Side-chain swaps in a nanobody against tubulin-specific chaperone A

The target is tubulin-specific chaperone A from Prymnesium, and the sequence used here may be one domain of it. The site considered is a mostly helical surface with both charged and nonpolar side chains.

Target sequence: MSKNEIKDLKIKTSSCARTIKDLEYSKKEIAKQVDRIQQYTDDPERDIHDVKKQEEVLAEMHAGVPTEIDQLDKYLNLLQDIIEQYADNADIKATEEYSKAIEVERQAAKVLEEYRPS

The binder is a nanobody of 124 residues, and its starting design has no reliably predicted placement on the target.

Starting design: QVKLEESGGGSVQTGGSLRLTCAASGRTSSIKVMGWFRQAPGKEREFVSGIYLSGSITGYADSVKGRFTISRDNAKNTVDLQMNSLKPEDTAIYYCAAQDSYGTPYYISNVDYWGQGTQVTVSS

The predicted pose of the binder on its target:
């Protein structure tokens, strides 16, 4: 078995996996910020300037998400290509690295569907 | 329930201007984000512009930046879209949209209320 082929699988897999984690983190941080602003709008001690400041933070968080989605789409295409490249190689298909690649490909496709439904 | 009514659509020549207005009525105090989407024939509905509750924080699709300006009047519960330097590719049905939450305005799935749409046609 070639170390280069296994290394290539690991690189493509980790690029997708890292980007999935970045999107999960962004999603959680956005949800926290949304909760904060909604609390501010209900709070009689807060005025519209307090809300405006938090809206600006939220807008910055939202603006970053399309870039992360484009990156995941790019990495998913590369991962799908390498999975198909080795589809007829029984030795590579038996590896943990190939099994992980398949799992991450499915996770990435699911994440993209949530943001870009067909 | 919230009702959104668009007005101001029509036909103009390339380089012309139109101003769209969306009036919200009903339970409008819950609305956090208002904005506009558009749908050209045979294409998916796409984000155009959005504006937050404060009226100061706005967003635009790249294709309309510098040409379109969104504004919000919370006393009247209206949102306007000033469309300048119109191009044939701006031809679409324009839909007013509103959200009860601060979810990302780019995503159709976050929209809670839609208007019926108004046609904008830009001839060459």
């Amino acid at each position: 078995m070639s170390k280069n082929e296994i290394k290539d699988l690991k690189i493509k897999t980790s690029s997708c996996a890292r980007t999935i984690k970045d999107l999960e983190y962004s999603k959680k941080e956005i949800a926290k910020q949304v909760d904060r602003i909604q609390q501010y709008t209900d709070d009689p001690e807060r005025d519209i300037h307090d809300v405006k400041k938090q809206e600006e933070v939220l807008a910055e968080m939202h603006a970053g998400v399309p870039t992360e989605i484009d990156q995941l789409d790019k990495y998913l295409n590369l991962l799908q290509d390498i999975i198909e490249q080795y589809a007829d190689n029984a030795d590579i298909k038996a590896t943990e690295e190939y099994s992980k690649a398949i799992e991450v490909e499915r996770q990435a496709a699911k994440v993209l569907e949530e943001y870009r439904p067909s | 329930q919230v009702k959104l009514e668009e007005s101001g659509g029509g036909s103009v020549q390339t380089g012309g201007s139109l101003r769209l207005t969306c009036a919200a009525s009903g339970r409008t105090s819950s609305i956090k984000v208002m904005g506009w989407f558009r749908q050209a024939p045979g294409k998916e509905r796409e984000f155009v512009s959005g504006i937050y509750l404060s009226g100061s924080i706005t967003g635009y699709a790249d294709s309309v930046k510098g040409r379109f300006t969104i504004s919000r009047d919370n006393a009247k519960n209206t949102v306007d879209l000033q469309m300048n330097s119109l191009k044939p590719e701006d031809t679409a049905i324009y839909y007013c949209a509103a959200q009860d939450s601060y979810g990302t305005p780019y995503y159709i799935s976050n929209v809670d209320y839609w208007g019926q749409g108004t046609q904008v046609t830009v001839s060459s």

All structures and binding effects described here are computed, not measured. Residues are numbered sequentially along each chain, without an antibody numbering scheme. Each trial makes one or more swaps in the binder and is compared with the current lead, the best design so far.

1. In the binder's CDR3 loop, swapping tyrosine 102 to valine and glycine 103 to alanine ranks worse than the start. The pair removes an aromatic ring and restricts a flexible backbone, but neither design is placed reliably enough for contacts to explain the result.

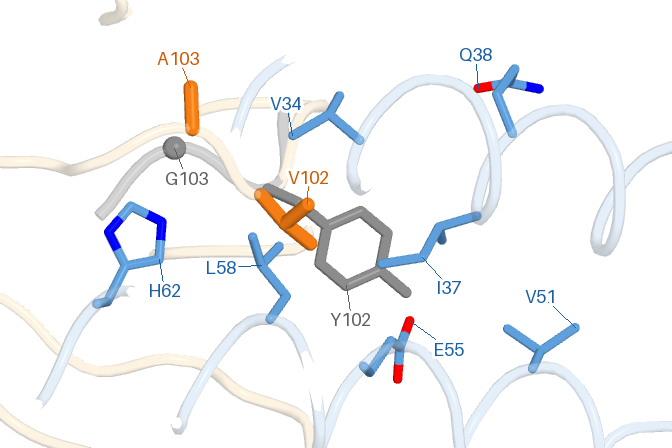
Tyrosine 102 to valine and glycine 103 to alanine near target Val34, Glu55 and His62, with old side chains in gray, new ones in orange and target residues in blue. The close-ups each come from a single predicted structure, whose polar contacts are dashed; the discussion ignores those that don't recur across predictions.

2. Changing tyrosine 52 to lysine, in CDR2, also ranks worse. A flexible, positively charged chain replaces a ring, and the binder's placement stays uncertain, so no particular contact can be blamed.

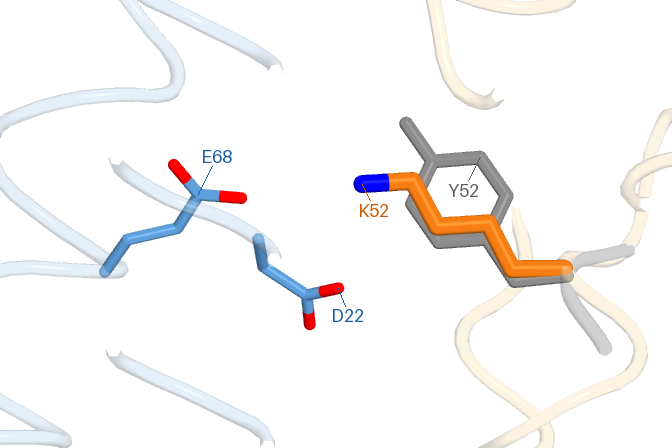
Tyrosine 52 to lysine near target Asp22 and Glu68, with the old binder overlaid on the new pose.

3. The CDR3 swap of tyrosine 106 to glutamate ranks worse. It trades a broad aromatic surface for a negative charge, again with no dependable interface to interpret.

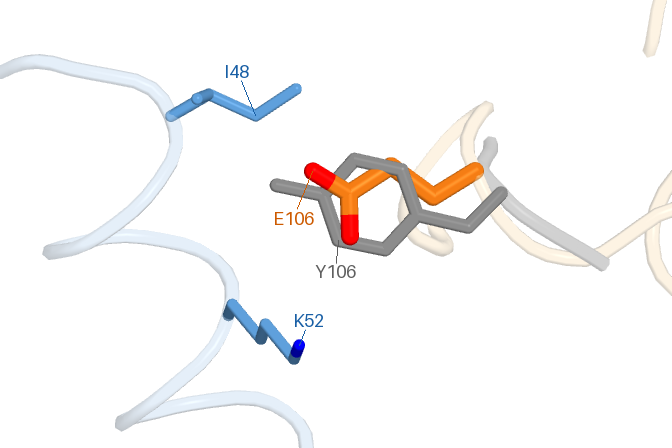
Tyrosine 106 to glutamate near target Ile48 and Lys52, with the old binder overlaid on the new pose.

4. Tried alone, tyrosine 102 to valine ranks worse, and the start remains the current lead. The contacts are still uncertain, but valine evidently carries a cost without the neighboring alanine of trial 1.

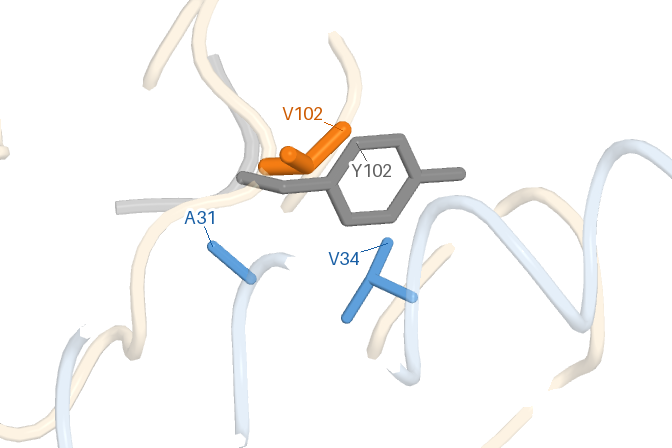
Tyrosine 102 to valine near target Ala31 and Val34, with the old binder overlaid on the new pose.

5. Two CDR3 swaps, glycine 103 to serine and threonine 104 to asparagine, together rank far better, and both are carried forward. The binder now has a credible placement. Its Asn104 lies against target His62 and hydrogen-bonds to that residue's backbone, while its Ser103 only grazes the same histidine. Asparagine's amide suits bonding to a backbone, and serine may steady the loop, but this trial cannot divide the credit.

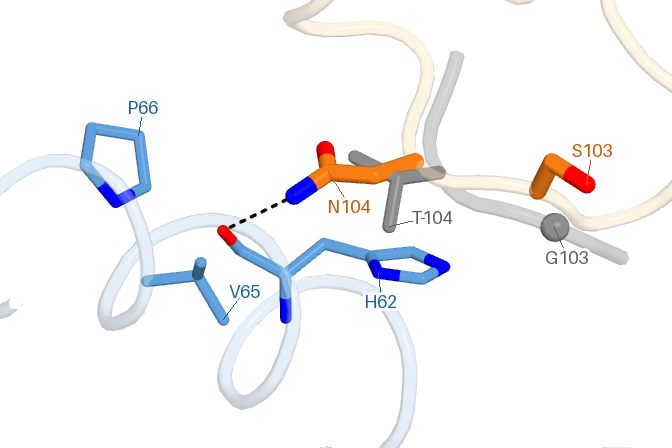
Glycine 103 to serine and threonine 104 to asparagine, with target His62, Val65 and Pro66.

6. Swapping tyrosine 52 to phenylalanine ranks better and gives a new current lead. The tyrosine rests against target Glu55 and Ala59, whereas the phenylalanine meets Glu55 and Leu58. Only a hydroxyl is removed, which suggests that a fully nonpolar ring sits more comfortably on this stretch of helix. The gain comes even though binder Tyr107 loses contact with target Val65.

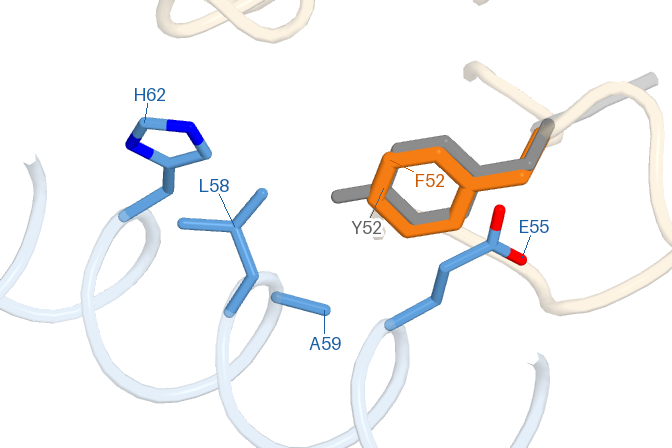
Tyrosine 52 to phenylalanine, with target Glu55, Leu58 and Ala59.

7. With tyrosine 106 to phenylalanine, the design ranks about the same, so the current lead keeps Tyr106. Either ring leans on target Pro66, and the hydroxyl appears to matter little here.

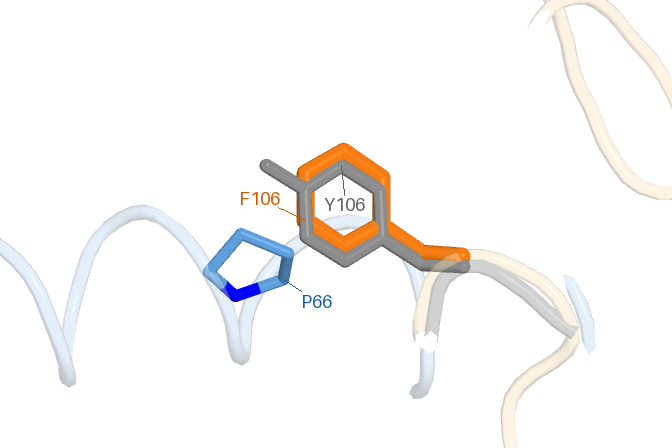
Tyrosine 106 to phenylalanine beside target Pro66.

8. Next along CDR3, tyrosine 107 to phenylalanine ranks far better and joins the current lead. Where the tyrosine contacts only target Tyr115, the phenylalanine also reaches Val65, Pro66 and Ile69. Binder Tyr106 gains contact with target His62, and binder Ser109 with target Pro117. Burying a hydroxyl without a bonding partner is costly, so removing it probably lets the ring settle into this hydrophobic patch.

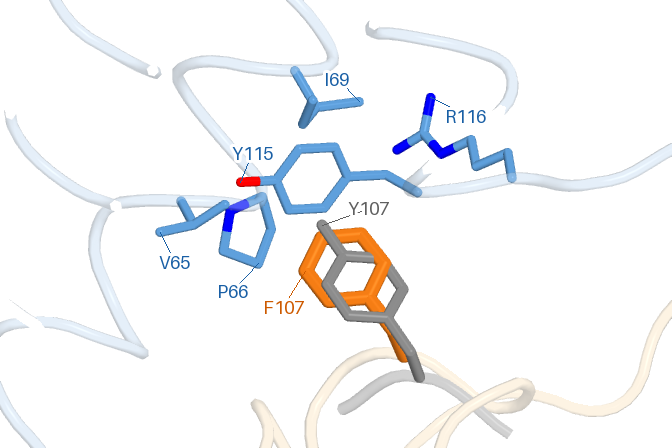
Tyrosine 107 to phenylalanine, with target Val65, Pro66, Ile69 and Tyr115.

9. Changing proline 105 to methionine in CDR3 ranks far worse. Proline's packing against target His62 gives way to a backbone hydrogen bond with that residue. In CDR2, Phe52 gains contact with target Ala59 and His62, and Ile57 with target Lys52, but Ser54 loses its backbone hydrogen bond to Lys52. The added contacts do not compensate, perhaps because the rigid proline holds CDR3 in a shape that seats both loops.

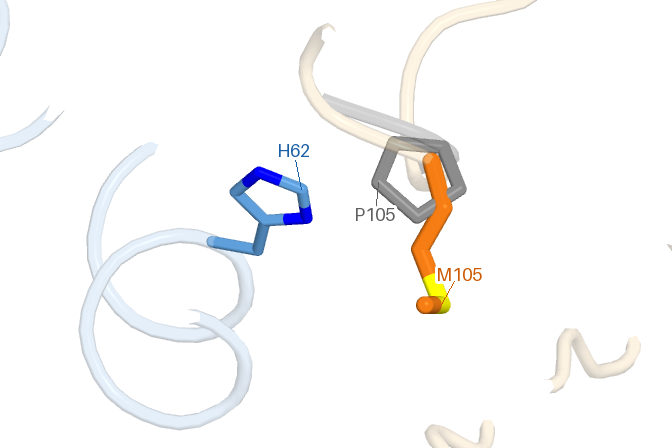
Proline 105 to methionine beside target His62.

10. The CDR2 swap of glycine 55 to tyrosine ranks far worse. The glycine only brushes target Lys52, yet with tyrosine the binder has no reliable placement. There may be too little room for a ring, or the loop may need backbone angles that glycine adopts most easily.

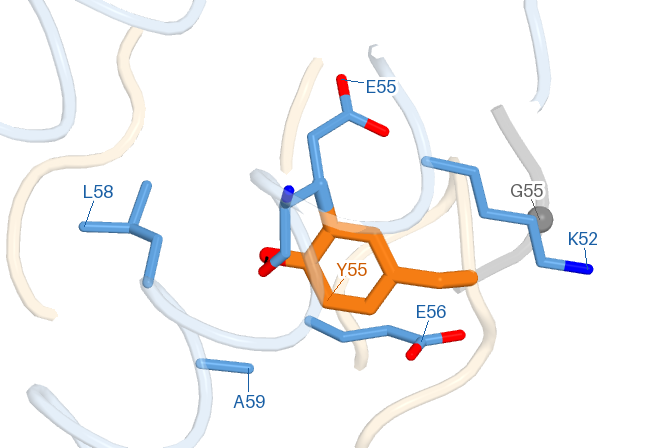
Glycine 55 to tyrosine, with target Lys52, Glu55 and Glu56.

11. Swapping proline 105 to serine ranks far worse. Unlike the proline, which rests on target His62, the serine finds no lasting contact, and the binder shifts. Binder Ser54 loses its backbone hydrogen bond to target Lys52, and binder Tyr106 parts from target Ala63. Both a long nonpolar replacement and a small polar one fare badly, which points to proline's ring and backbone constraint as the useful features.

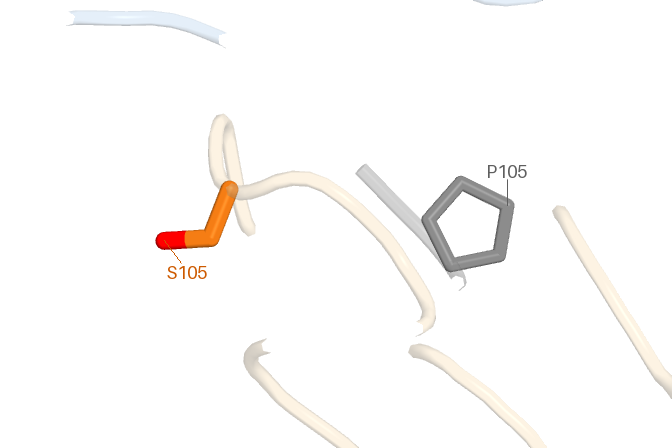
Proline 105 to serine, with the old binder overlaid on the new pose and no target residue within drawing range.

12. With phenylalanine 52 to tryptophan, the design ranks far worse. Phenylalanine fits against target Glu55 and Leu58, while tryptophan leaves the binder's placement in doubt. The double ring is probably too bulky for this spot.

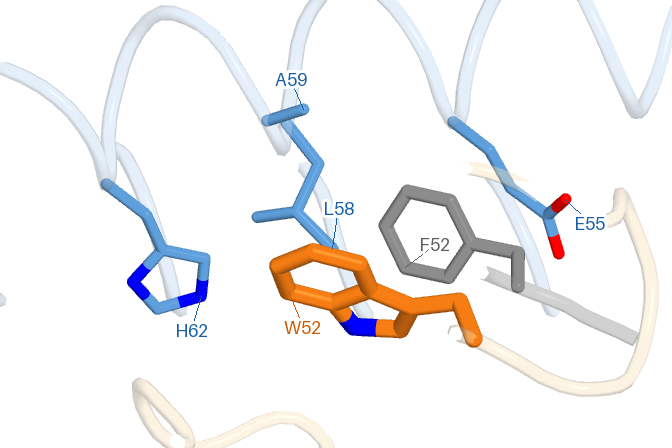
Phenylalanine 52 to tryptophan, with target Glu55, Leu58, Ala59 and His62.

13. Changing serine 54 to glycine in CDR2 ranks worse. The serine lies against target Lys52, makes a backbone hydrogen bond to it, and also hydrogen-bonds to target Glu55. In the variant, binder Gly54 and Gly55 make backbone hydrogen bonds to Glu55, and binder Phe52 picks up target Ala59. These seem a poor exchange for the serine's hydroxyl and its hold on Lys52.

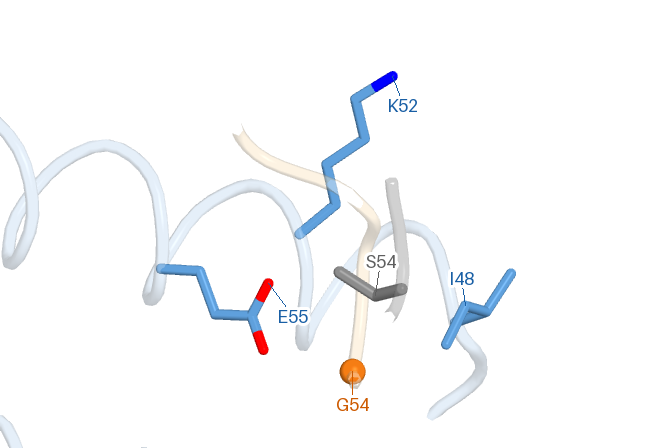
Serine 54 to glycine, with target Ile48, Lys52 and Glu55.

14. The swap of phenylalanine 52 to glutamine ranks far worse. A hydrogen bond to the backbone of target Glu55 replaces the ring's packing against Glu55 and Leu58. Binder Ser54 also loses its backbone bond to target Lys52, and binder Tyr106 its contact with target His62. Taken with the lysine, tyrosine and tryptophan variants, this suggests that position 52 prefers a nonpolar ring of moderate size.

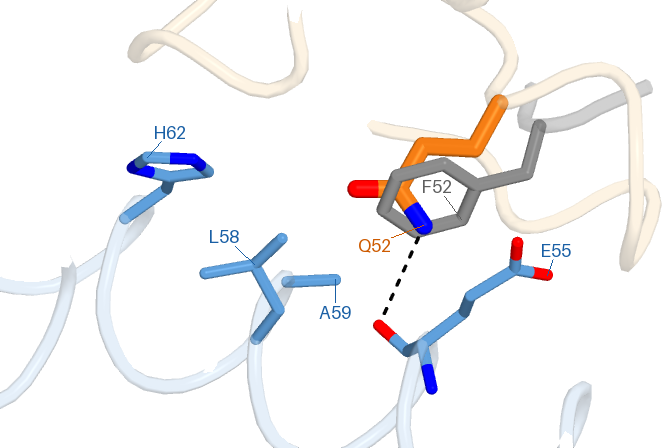
Phenylalanine 52 to glutamine, with target Glu55, Leu58, Ala59 and His62.

15. Together, serine 56 to aspartate in CDR2 and tyrosine 102 to phenylalanine in CDR3 rank far worse. Ser56 skims target Lys52, Glu55 and Glu56, whereas Asp56 keeps no steady contact. Phe102 retains the tyrosine's packing against target Ile37, Glu55 and Leu58 and its backbone hydrogen bond to His62, but loses the Val34 contact and the hydrogen bond to Glu55. Binder Ile57 gains contact with target Glu56, while binder Ser54 loses its backbone bond to Lys52. The missing hydroxyl, repulsion between aspartate and the glutamates, or both could be responsible.

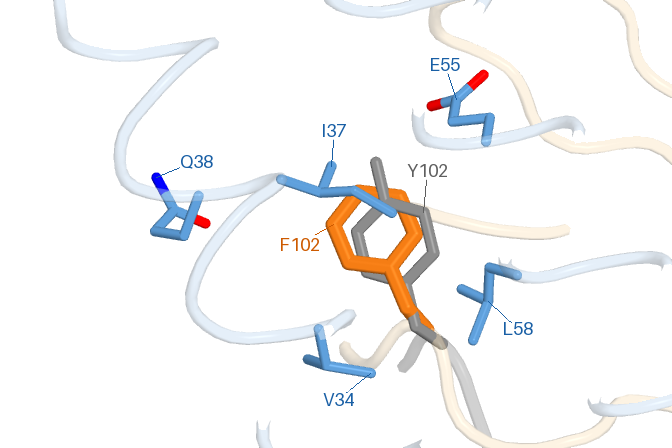
Tyrosine 102 to phenylalanine, with target Val34, Ile37, Glu55 and Leu58.

16. Swapping tyrosine 102 to serine ranks far worse. The tyrosine spans target Val34, Ile37, Glu55 and Leu58, and without it the binder cannot be placed with confidence. Serine keeps a hydroxyl but presumably lacks the reach and surface to stand in for the ring, a reading that also fits the earlier result with the short valine.

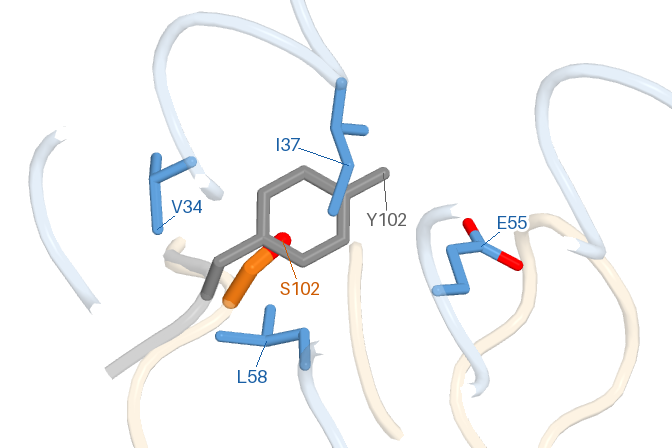
Tyrosine 102 to serine near target Val34, Ile37, Glu55 and Leu58, with the variant overlaid on the earlier design's pose.

17. Pairing isoleucine 57 to tyrosine in CDR2 with asparagine 104 to threonine ranks far worse. In the current lead, Ile57 lightly touches target Ala59 and Asn104 bonds to the backbone of target His62, but the variant has no dependable placement. Undoing part of trial 5 is a plausible cause, although the larger side chain at position 57 could also be to blame.

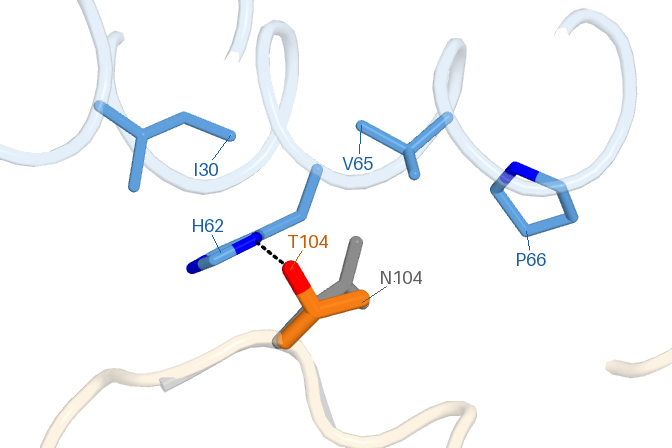
Asparagine 104 to threonine, with target Ile30, His62, Val65 and Pro66.

18. Changing serine 56 to arginine ranks worse. The serine's glancing contacts with target Lys52, Glu55 and Glu56 shrink to a light touch on Glu55. A positive charge might be expected to suit the glutamates, but no salt bridge appears, and such faint contacts do not clearly explain the result.

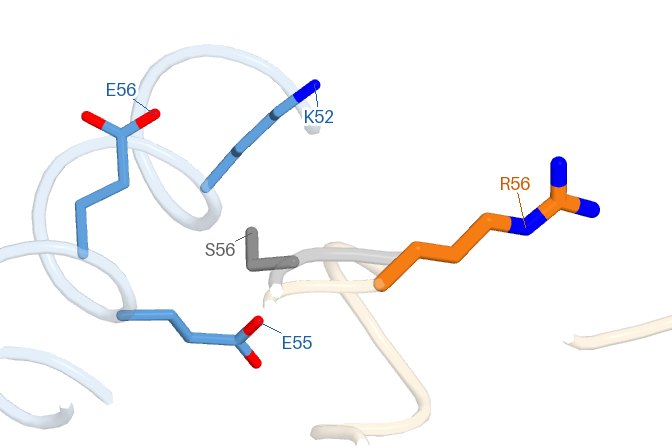
Serine 56 to arginine, with target Lys52, Glu55 and Glu56.

The best design overall comes from trial 8. It carries tyrosine 52 to phenylalanine, glycine 103 to serine, threonine 104 to asparagine and tyrosine 107 to phenylalanine. It ranks far better than the start, and its interface is predicted with confidence.

Final design: QVKLEESGGGSVQTGGSLRLTCAASGRTSSIKVMGWFRQAPGKEREFVSGIFLSGSITGYADSVKGRFTISRDNAKNTVDLQMNSLKPEDTAIYYCAAQDSYSNPYFISNVDYWGQGTQVTVSS

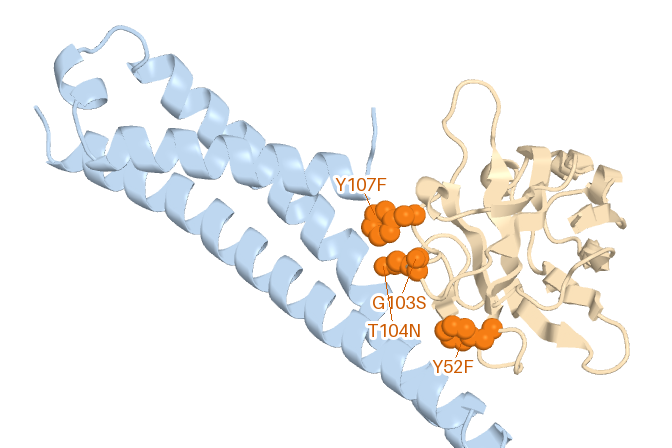
The whole final complex, with the target in pale blue, the binder in pale orange and side chains that differ from the start as orange spheres.

Against this target, the predictions favor aromatic rings laid along the helices and supported by hydrogen bonds. In CDR3, they favor tyrosine at 102, covering target Val34, Ile37 and Leu58 and bonding to Glu55, and phenylalanine at 107, in the patch formed by target Val65, Pro66, Ile69 and Tyr115. Around target His62 they favor binder Ser103 and Asn104, supported only as a pair, followed by Pro105. Position 106 accepts tyrosine or phenylalanine against target Pro66, and binder Ser109, never varied, adds a contact with target Pro117.

In CDR2, the predictions favor phenylalanine at 52 against target Glu55 and Leu58, serine at 54 bonding to target Lys52 and Glu55, and the small Gly55 and Ser56 beside it. They argue against replacing Pro105, shortening Tyr102, adding bulk at 55, or making position 52 larger or more polar. Charge at 56 also looks unhelpful, though only arginine is tested alone. A new contact is no assurance of better predicted binding, especially when it comes at the cost of the backbone hydrogen bond between binder Ser54 and target Lys52.